The starting design is a 73-residue minibinder whose first two helices and the loop between them lie against a phage head closure protein from Lysobacter. All structures and binding effects described here are computed, not measured.

Target sequence: MSTLAPRLRHAITFEEQIEVRDSEGVVSVSWAPVYLDSETPLIDVPAEVLTGPGREFLQSGQMQSDVAARITCRWFPGGINSSWRILWDGRIFNIKGVPDTDSTGRREWRIKATAGINDGQ

Starting binder: DNLFEDLRVLPYSEEEYIEILKEDYGAKDIKLEDDYFSFTYIDDDSGEEVTARLYFKRLKNGLLKIKDYESLN

Predicted structure:
Amino acid sequence: MSTLAPRLRHAITFEEQIEVRDSEGVVSVSWAPVYLDSETPLIDVPAEVLTGPGREFLQSGQMQSDVAARITCRWFPGGINSSWRILWDGRIFNIKGVPDTDSTGRREWRIKATAGINDGQ
Amino acid sequence: DNLFEDLRVLPYSEEEYIEILKEDYGAKDIKLEDDYFSFTYIDDDSGEEVTARLYFKRLKNGLLKIKDYESLN
């Protein structure tokens, strides 16, 4: 497998949706960083981010769920949940499918990402 | 700033760090001390052998998290 360290030039953040209850008891959903353990938020995780012209949105007004980036980071236990989102360089990406690993299953995560809708959260 | 900055976020076991140092950084003579790894590697830019330390803390789950880097050259 190729060397990872020189490829991991970017920083990404994994977020998950959590329920937040306000002072009036109203429950809402908000995005928050994923914690790998009590001491490790997945904030600014070193990564390779390869963007390219995935399939463009060819029809006006429609979002197409094509791959917009391929993202690689070092493996961590617990897996990557496809319901998480990835923040990078002020951009939001959604995770497409279940991320792959390398042939050993424990060296790197290989993530296909689609452009997310920025909802201001 | 340093070559090992990509190791500061995710925690790993002693064995996993040793493998990373060997495979990604070409490290040799890796020794585990109380709170650091000691090793040598060849700096790609200069071609010189560097003796270095990677300092860590032990997390409650037993994994290590890198805190600091030191060149002894």
């Amino acid at each position: 497998m190729s060397t990872l360290a020189p490829r991991l030039r970017h920083a990404i953040t994994f977020e998950e949706q959590i329920e937040v209850r306000d002072s009036e008891g109203v429950v809402s959903v908000s995005w928050a960083p994923v914690y790998l353990d009590s001491e490790t938020p997945l904030i600014d995780v070193p990564a390779e981010v390869l963007t390219g012209p995935g399939r463009e949105f060819l029809q006006s007004g429609q979002m197409q769920s094509d791959v917009a980036a391929r993202i690689t980071c070092r493996w961590f236990p617990g897996g990557i949940n496809s319901s998480w989102r990835i923040l990078w360089d002020g951009r939001i990406f959604n995770i497409k499918g279940v991320p792959d690993t390398d042939s050993t299953g424990r060296r790197e995560w290989r993530i296909k990402a689609t452009a997310g809708i920025n909802d201001g959260q | 700033d340093n070559l090992f900055e990509d190791l500061r976020v995710l925690p790993y076991s002693e064995e996993e760090y040793i493998e990373i140092l060997k495979e990604d950084y070409g490290a040799k003579d890796i020794k585990l001390e109380d709170d650091y790894f000691s090793f040598t590697y060849i700096d790609d830019d200069s071609g010189e052998e560097v003796t270095a330390r990677l300092y860590f803390k032990r997390l409650k789950n037993g994994l290590l998290k890198i805190k600091d880097y030191e060149s002894l050259n």

In the binder's first helix and adjoining loop, V9 and L10 cover target V45, P46 and F76, while D6 forms a salt bridge with target R74. In its second helix, E16 pairs with target R106, and D24 with target R74 and R107. This design is the first lead, and each mutant is built on the lead of the moment.

## Mutant 1: D24N

The binder receives D24N, and the predicted outcome is a decline in binding. D24 lies against target T3 and L4, hydrogen-bonds to the L4 backbone and pairs with R74 and R107. Asparagine is similar in shape but neutral, and the mutant cannot be placed reliably, suggesting that the charge matters.

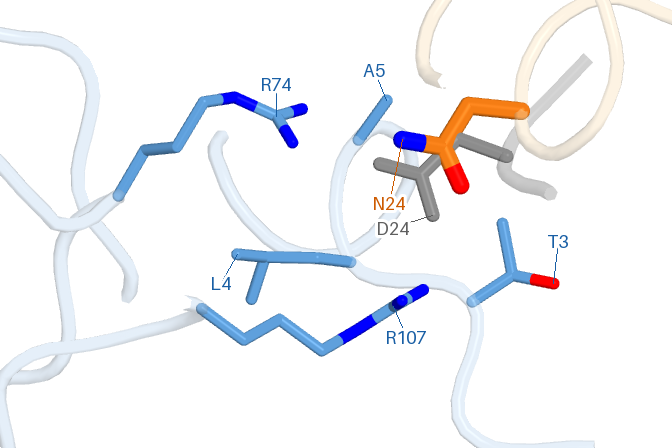
D24N near target T3, L4, A5, R74 and R107, with the old side chain gray, the new one orange and target residues blue. Dashes in these pictures mark polar contacts in a single prediction; the text follows the consensus of the predictions, so the two can differ.

## Mutant 2: Y25L

Set against the current lead, Y25L is predicted to be a weaker binder. The tyrosine rests on target A5, and with leucine no dependable binding arrangement emerges. The smaller side chain may fail to replace the ring's broad surface.

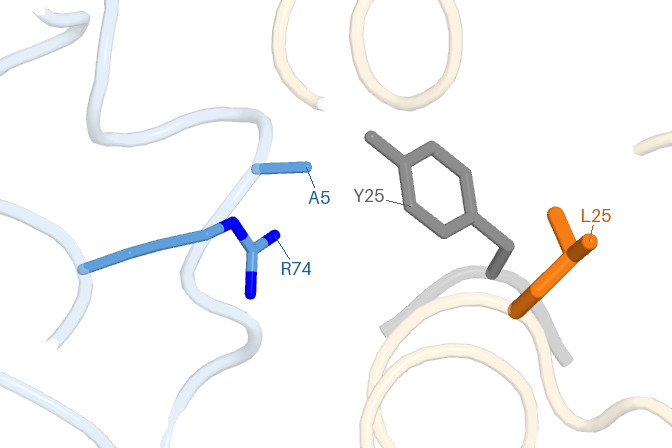
Y25L beside target A5 and R74.

## Mutant 3: D6E, L10E, D24K

With D6E, L10E and D24K, binding is expected to fall sharply. The new geometry is uncertain, but the old contacts suggest why. L10E brings charge to hydrophobic target V45 and F76, D24K faces target arginines with a positive group, and D6E lengthens a partner of target R74. Their effects cannot be separated.

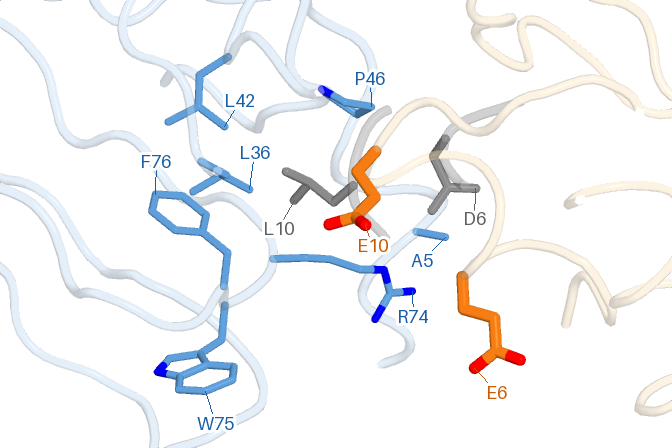
L10E and D6E with target residues including P46, R74 and F76.

## Mutant 4: I20M

I20M is expected to weaken the complex. Binder I20 only grazes target R74, and the methionine version has no trustworthy placement. So light a contact does little to explain the loss.

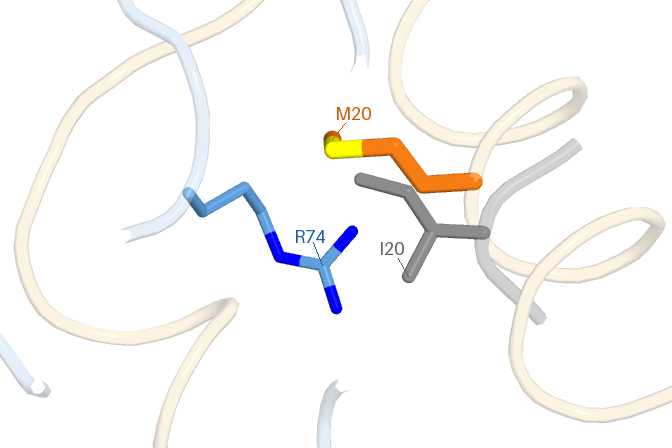
I20M next to target R74.

## Mutant 5: V9L, L10G, E16D

With V9L, L10G and E16D, modelled binding improves greatly. The binder shifts, and L9 takes over the contacts with target V45, R74 and F76 that L10 held, leaving G10 free of the target. D16 keeps the salt bridge to target R106.

Binder R8 gains hydrogen bonds to the backbone of target P41 and I43, and binder D6 settles against target R74, although some packing is lost at binder P11, Y12 and D24. The longer L9 and flexible glycine may together allow a better seating. All three mutations enter the current lead.

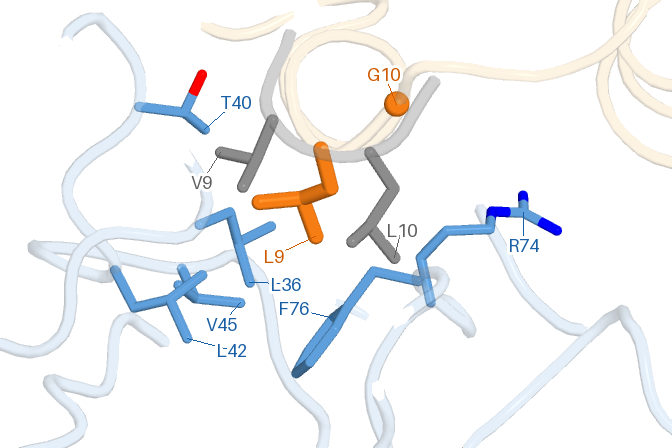
V9L and L10G near target V45, R74 and F76, with the old binder laid onto the new pose.

## Mutant 6: P11M, Y25V, K67E

Introducing P11M, Y25V and K67E is predicted to lower binding substantially. M11 meets target P77 more fully than proline does, but V25 loses target A5, and position 67 makes no lasting contact in either form. Losing the tyrosine is a plausible contributor, since Y25L alone also fares worse.

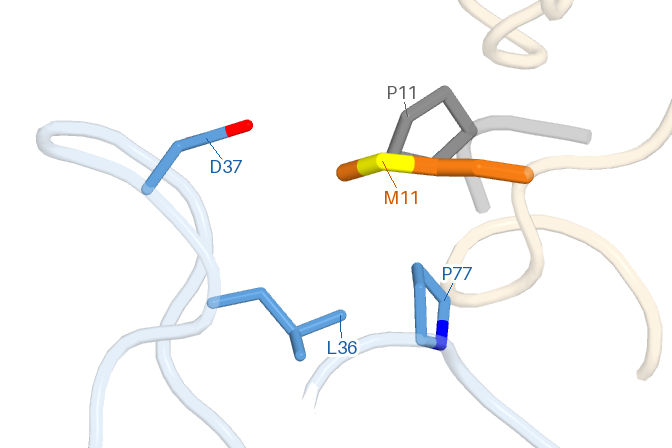
P11M with target L36, D37 and P77.

## Mutant 7: R8H, Y12V, D24S

The binder takes R8H, Y12V and D24S, and the computed result is a steep decline. In the lead, R8 bonds to the backbone of target P41 and I43, Y12 to that of target W75, and D24 pairs with target R74. The mutant has no convincing fit, perhaps because its smaller side chains cannot maintain these polar links.

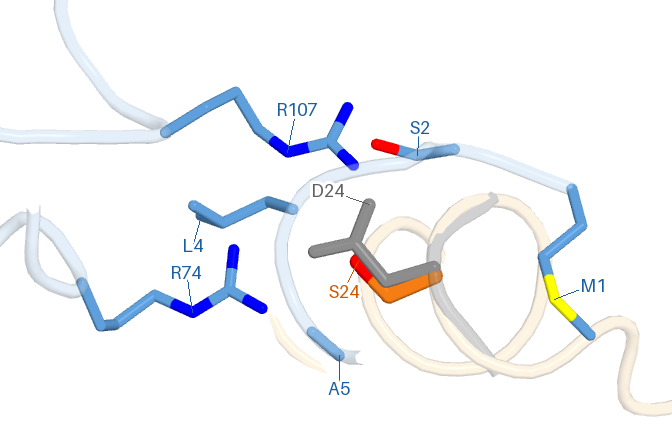
D24S laid onto the earlier pose, near target L4, A5, R74 and R107.

## Mutant 8: L9M, E23I, D24S

Compared with the current lead, the L9M, E23I, D24S mutant is predicted to bind far more weakly. Its placement is unresolved. Binder E23 has no steady partner, so likelier causes are the lost charge beside target R74 or altered packing at target V45 and F76.

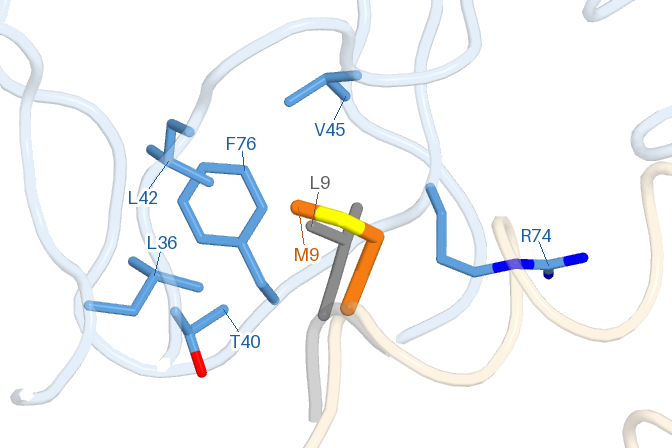
L9M laid onto the earlier pose, among target L36, V45, R74 and F76.

## Mutant 9: D6R

Once D6R is made, binding is expected to drop far below the current lead. The aspartate touches target L8 and pairs with target R74. No reliable complex emerges with arginine, whose bulk and positive charge probably suit that neighbour poorly.

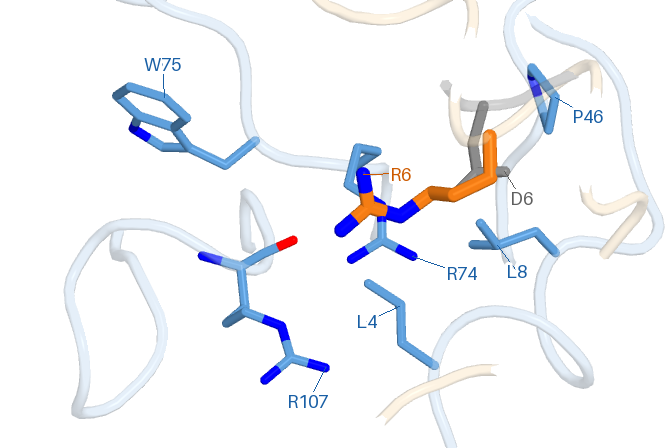
D6R laid onto the earlier pose, near target L8, P46 and R74.

## Mutant 10: R8Q

R8Q is expected to weaken the complex greatly. Arginine donates hydrogen bonds to the backbone of target P41 and I43, whereas glutamine merely brushes target T40. Glutamine is also a donor, so arginine's reach and geometry seem to matter.

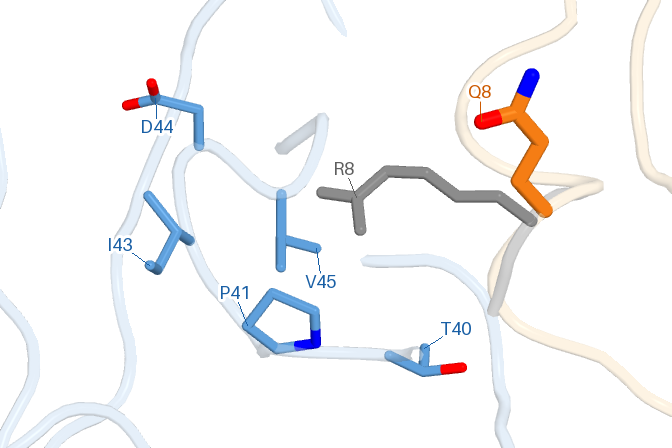
R8Q with target T40, P41 and I43.

## Mutant 11: L9N

With L9N, predicted binding deteriorates severely. Leucine nestles against target V45, R74 and F76, while the asparagine mutant finds no clear position. A small polar amide is probably a poor match for this largely hydrophobic patch.

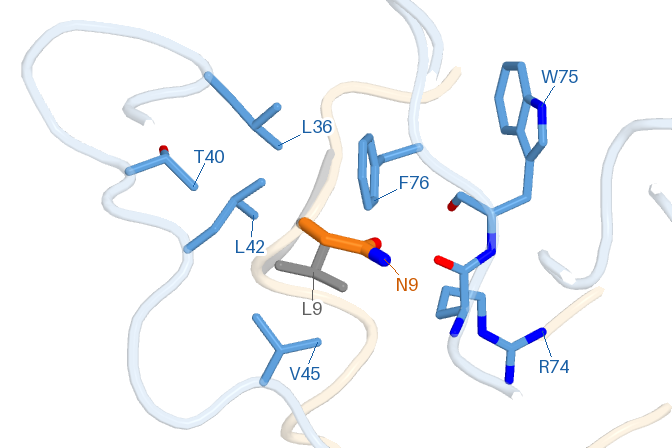
L9N laid onto the earlier pose, near target V45, R74 and F76.

## Mutant 12: I66V

Introducing I66V is predicted to raise binding. This position in the binder's third strand has no steady target contact before or after losing a methyl group, so contacts do not explain the gain. V66 joins the current lead.

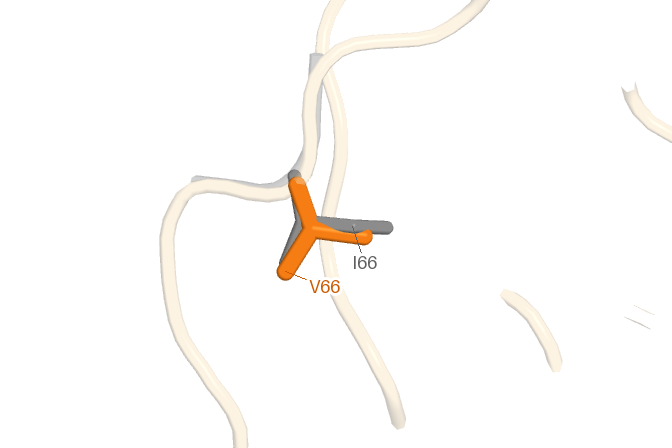
I66V, with no target residue close enough to draw.

## Mutant 13: L9Q, D16Y, E23H

The mutations are L9Q, D16Y and E23H, and the predicted outcome is a large decline. Q9 keeps target V45 but loses R74 and F76. Y16 trades salt bridges with target R106 and R107 for packing against W75 and R106 and a bond to the R106 backbone, while H23 stays peripheral. Binder E19 and K65 also lose salt bridges, to target R107 and D37 respectively. The new contacts apparently cannot compensate.

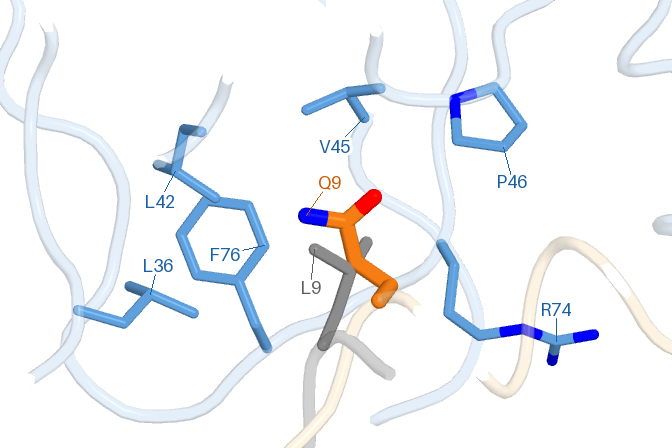
L9Q with target V45, P46, R74 and F76.

## Mutant 14: L9V, E23S, K67Q

Against the current lead, the L9V, E23S, K67Q mutant is computed to be a much weaker binder. It cannot be positioned with confidence. Valine shortens the side chain facing target V45 and F76, and glutamine removes the charge that now pairs binder K67 with target E39. Either could matter more than E23, which only skims target T3.

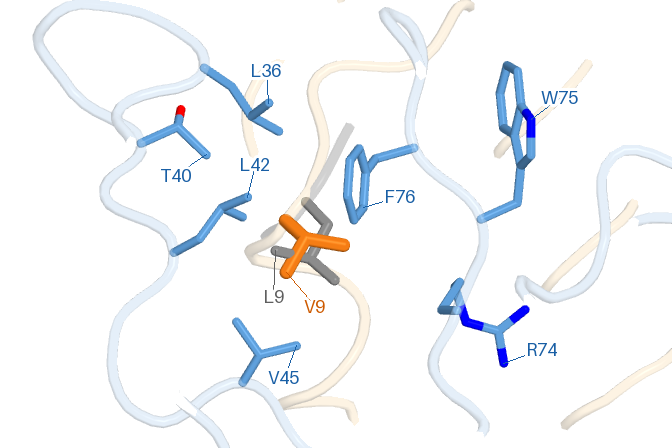
L9V among target L36, V45, R74 and F76.

## Mutant 15: D6N

With D6N, binding is expected to increase. N6 gives up the salt bridge to target R74 but lies against both R74 and P46. Binder N2 gains hydrogen bonds to the backbone of target A5 and L8, and touches P46, which may outweigh the lost charge. Position 6 thus appears to accept a small neutral residue, and N6 enters the current lead.

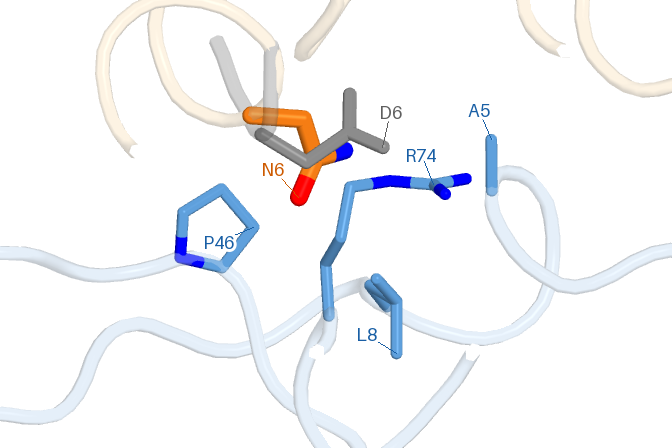
D6N with target A5, L8, P46 and R74.

## Mutant 16: R8L

R8L is expected to weaken the complex severely. The leucine side chain cannot hydrogen-bond to target P41 or I43 and scarcely reaches T40, and binder N2 loses its new contacts too. Together with R8Q, this points to arginine's backbone bonds as an anchor.

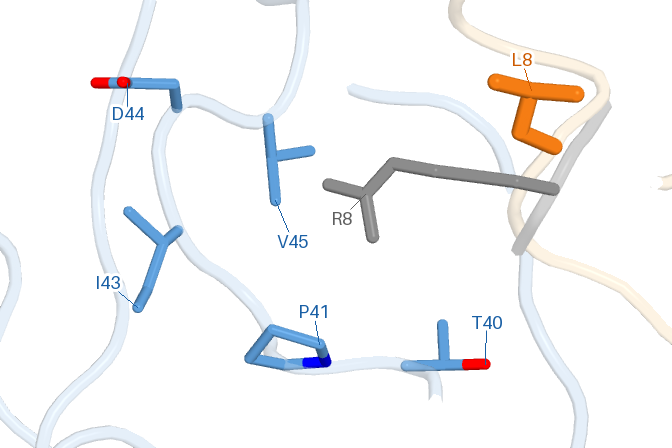
R8L beside target T40, P41 and I43.

## Mutant 17: E5D, N6D, D24E

With E5D, N6D and D24E, predicted binding improves over the current lead. D5 stays against target P46, and D6 restores the salt bridge to target R74. E24 keeps its own bridge to R74 and loses that to R107, while lying against target T3 and L4 and bonding to the A5 backbone.

Binder L9 adds contact with target L36, and binder I20 with target R107, although binder N2 lets go. No single mutation can be credited, and all three are kept.

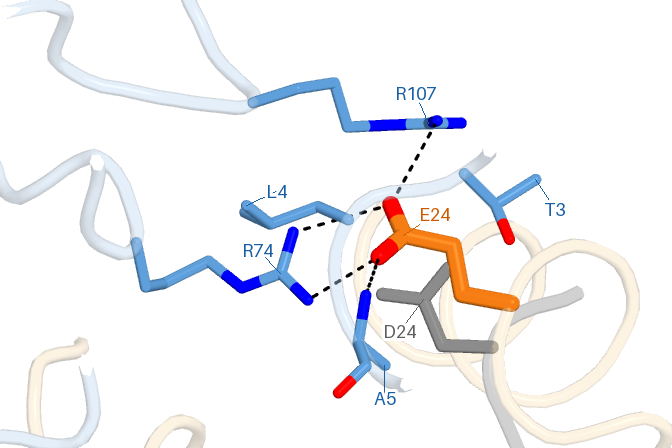
D24E with target T3, L4, A5, R74 and R107.

## The resulting design

Mutant 17 is the best design overall, with a confidently modelled interface and far better predicted binding than the start. It carries E5D, V9L, L10G, E16D, D24E and I66V.

Final binder: DNLFDDLRLGPYSEEDYIEILKEEYGAKDIKLEDDYFSFTYIDDDSGEEVTARLYFKRLKNGLLKVKDYESLN

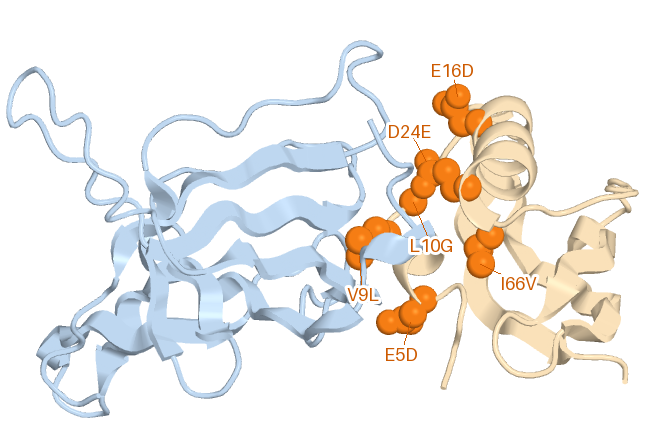
The final complex, with the target pale blue, the binder pale orange and side chains that differ from the start as orange spheres.

The predictions favor a binder with leucine at position 9, covering target L36, V45 and F76, and arginine at position 8, reaching the backbone of target P41 and I43. They also favor acids facing the target's arginines, with position 24 pairing with R74 and a small residue at position 6, aspartate or asparagine, beside it. Binder Y25 rests on target A5, and isoleucine is preferred to methionine at position 20.

Other contacts are modelled but never tested singly. Binder D16 and E19 meet target R106 and R107, binder Y12 holds target W75, and binder K65 and K67 pair with target D37 and E39.

The predictions argue against a polar residue at binder position 9, shorter replacements for R8, arginine at position 6, loss of the acid at position 24, and a smaller aliphatic side chain in place of Y25.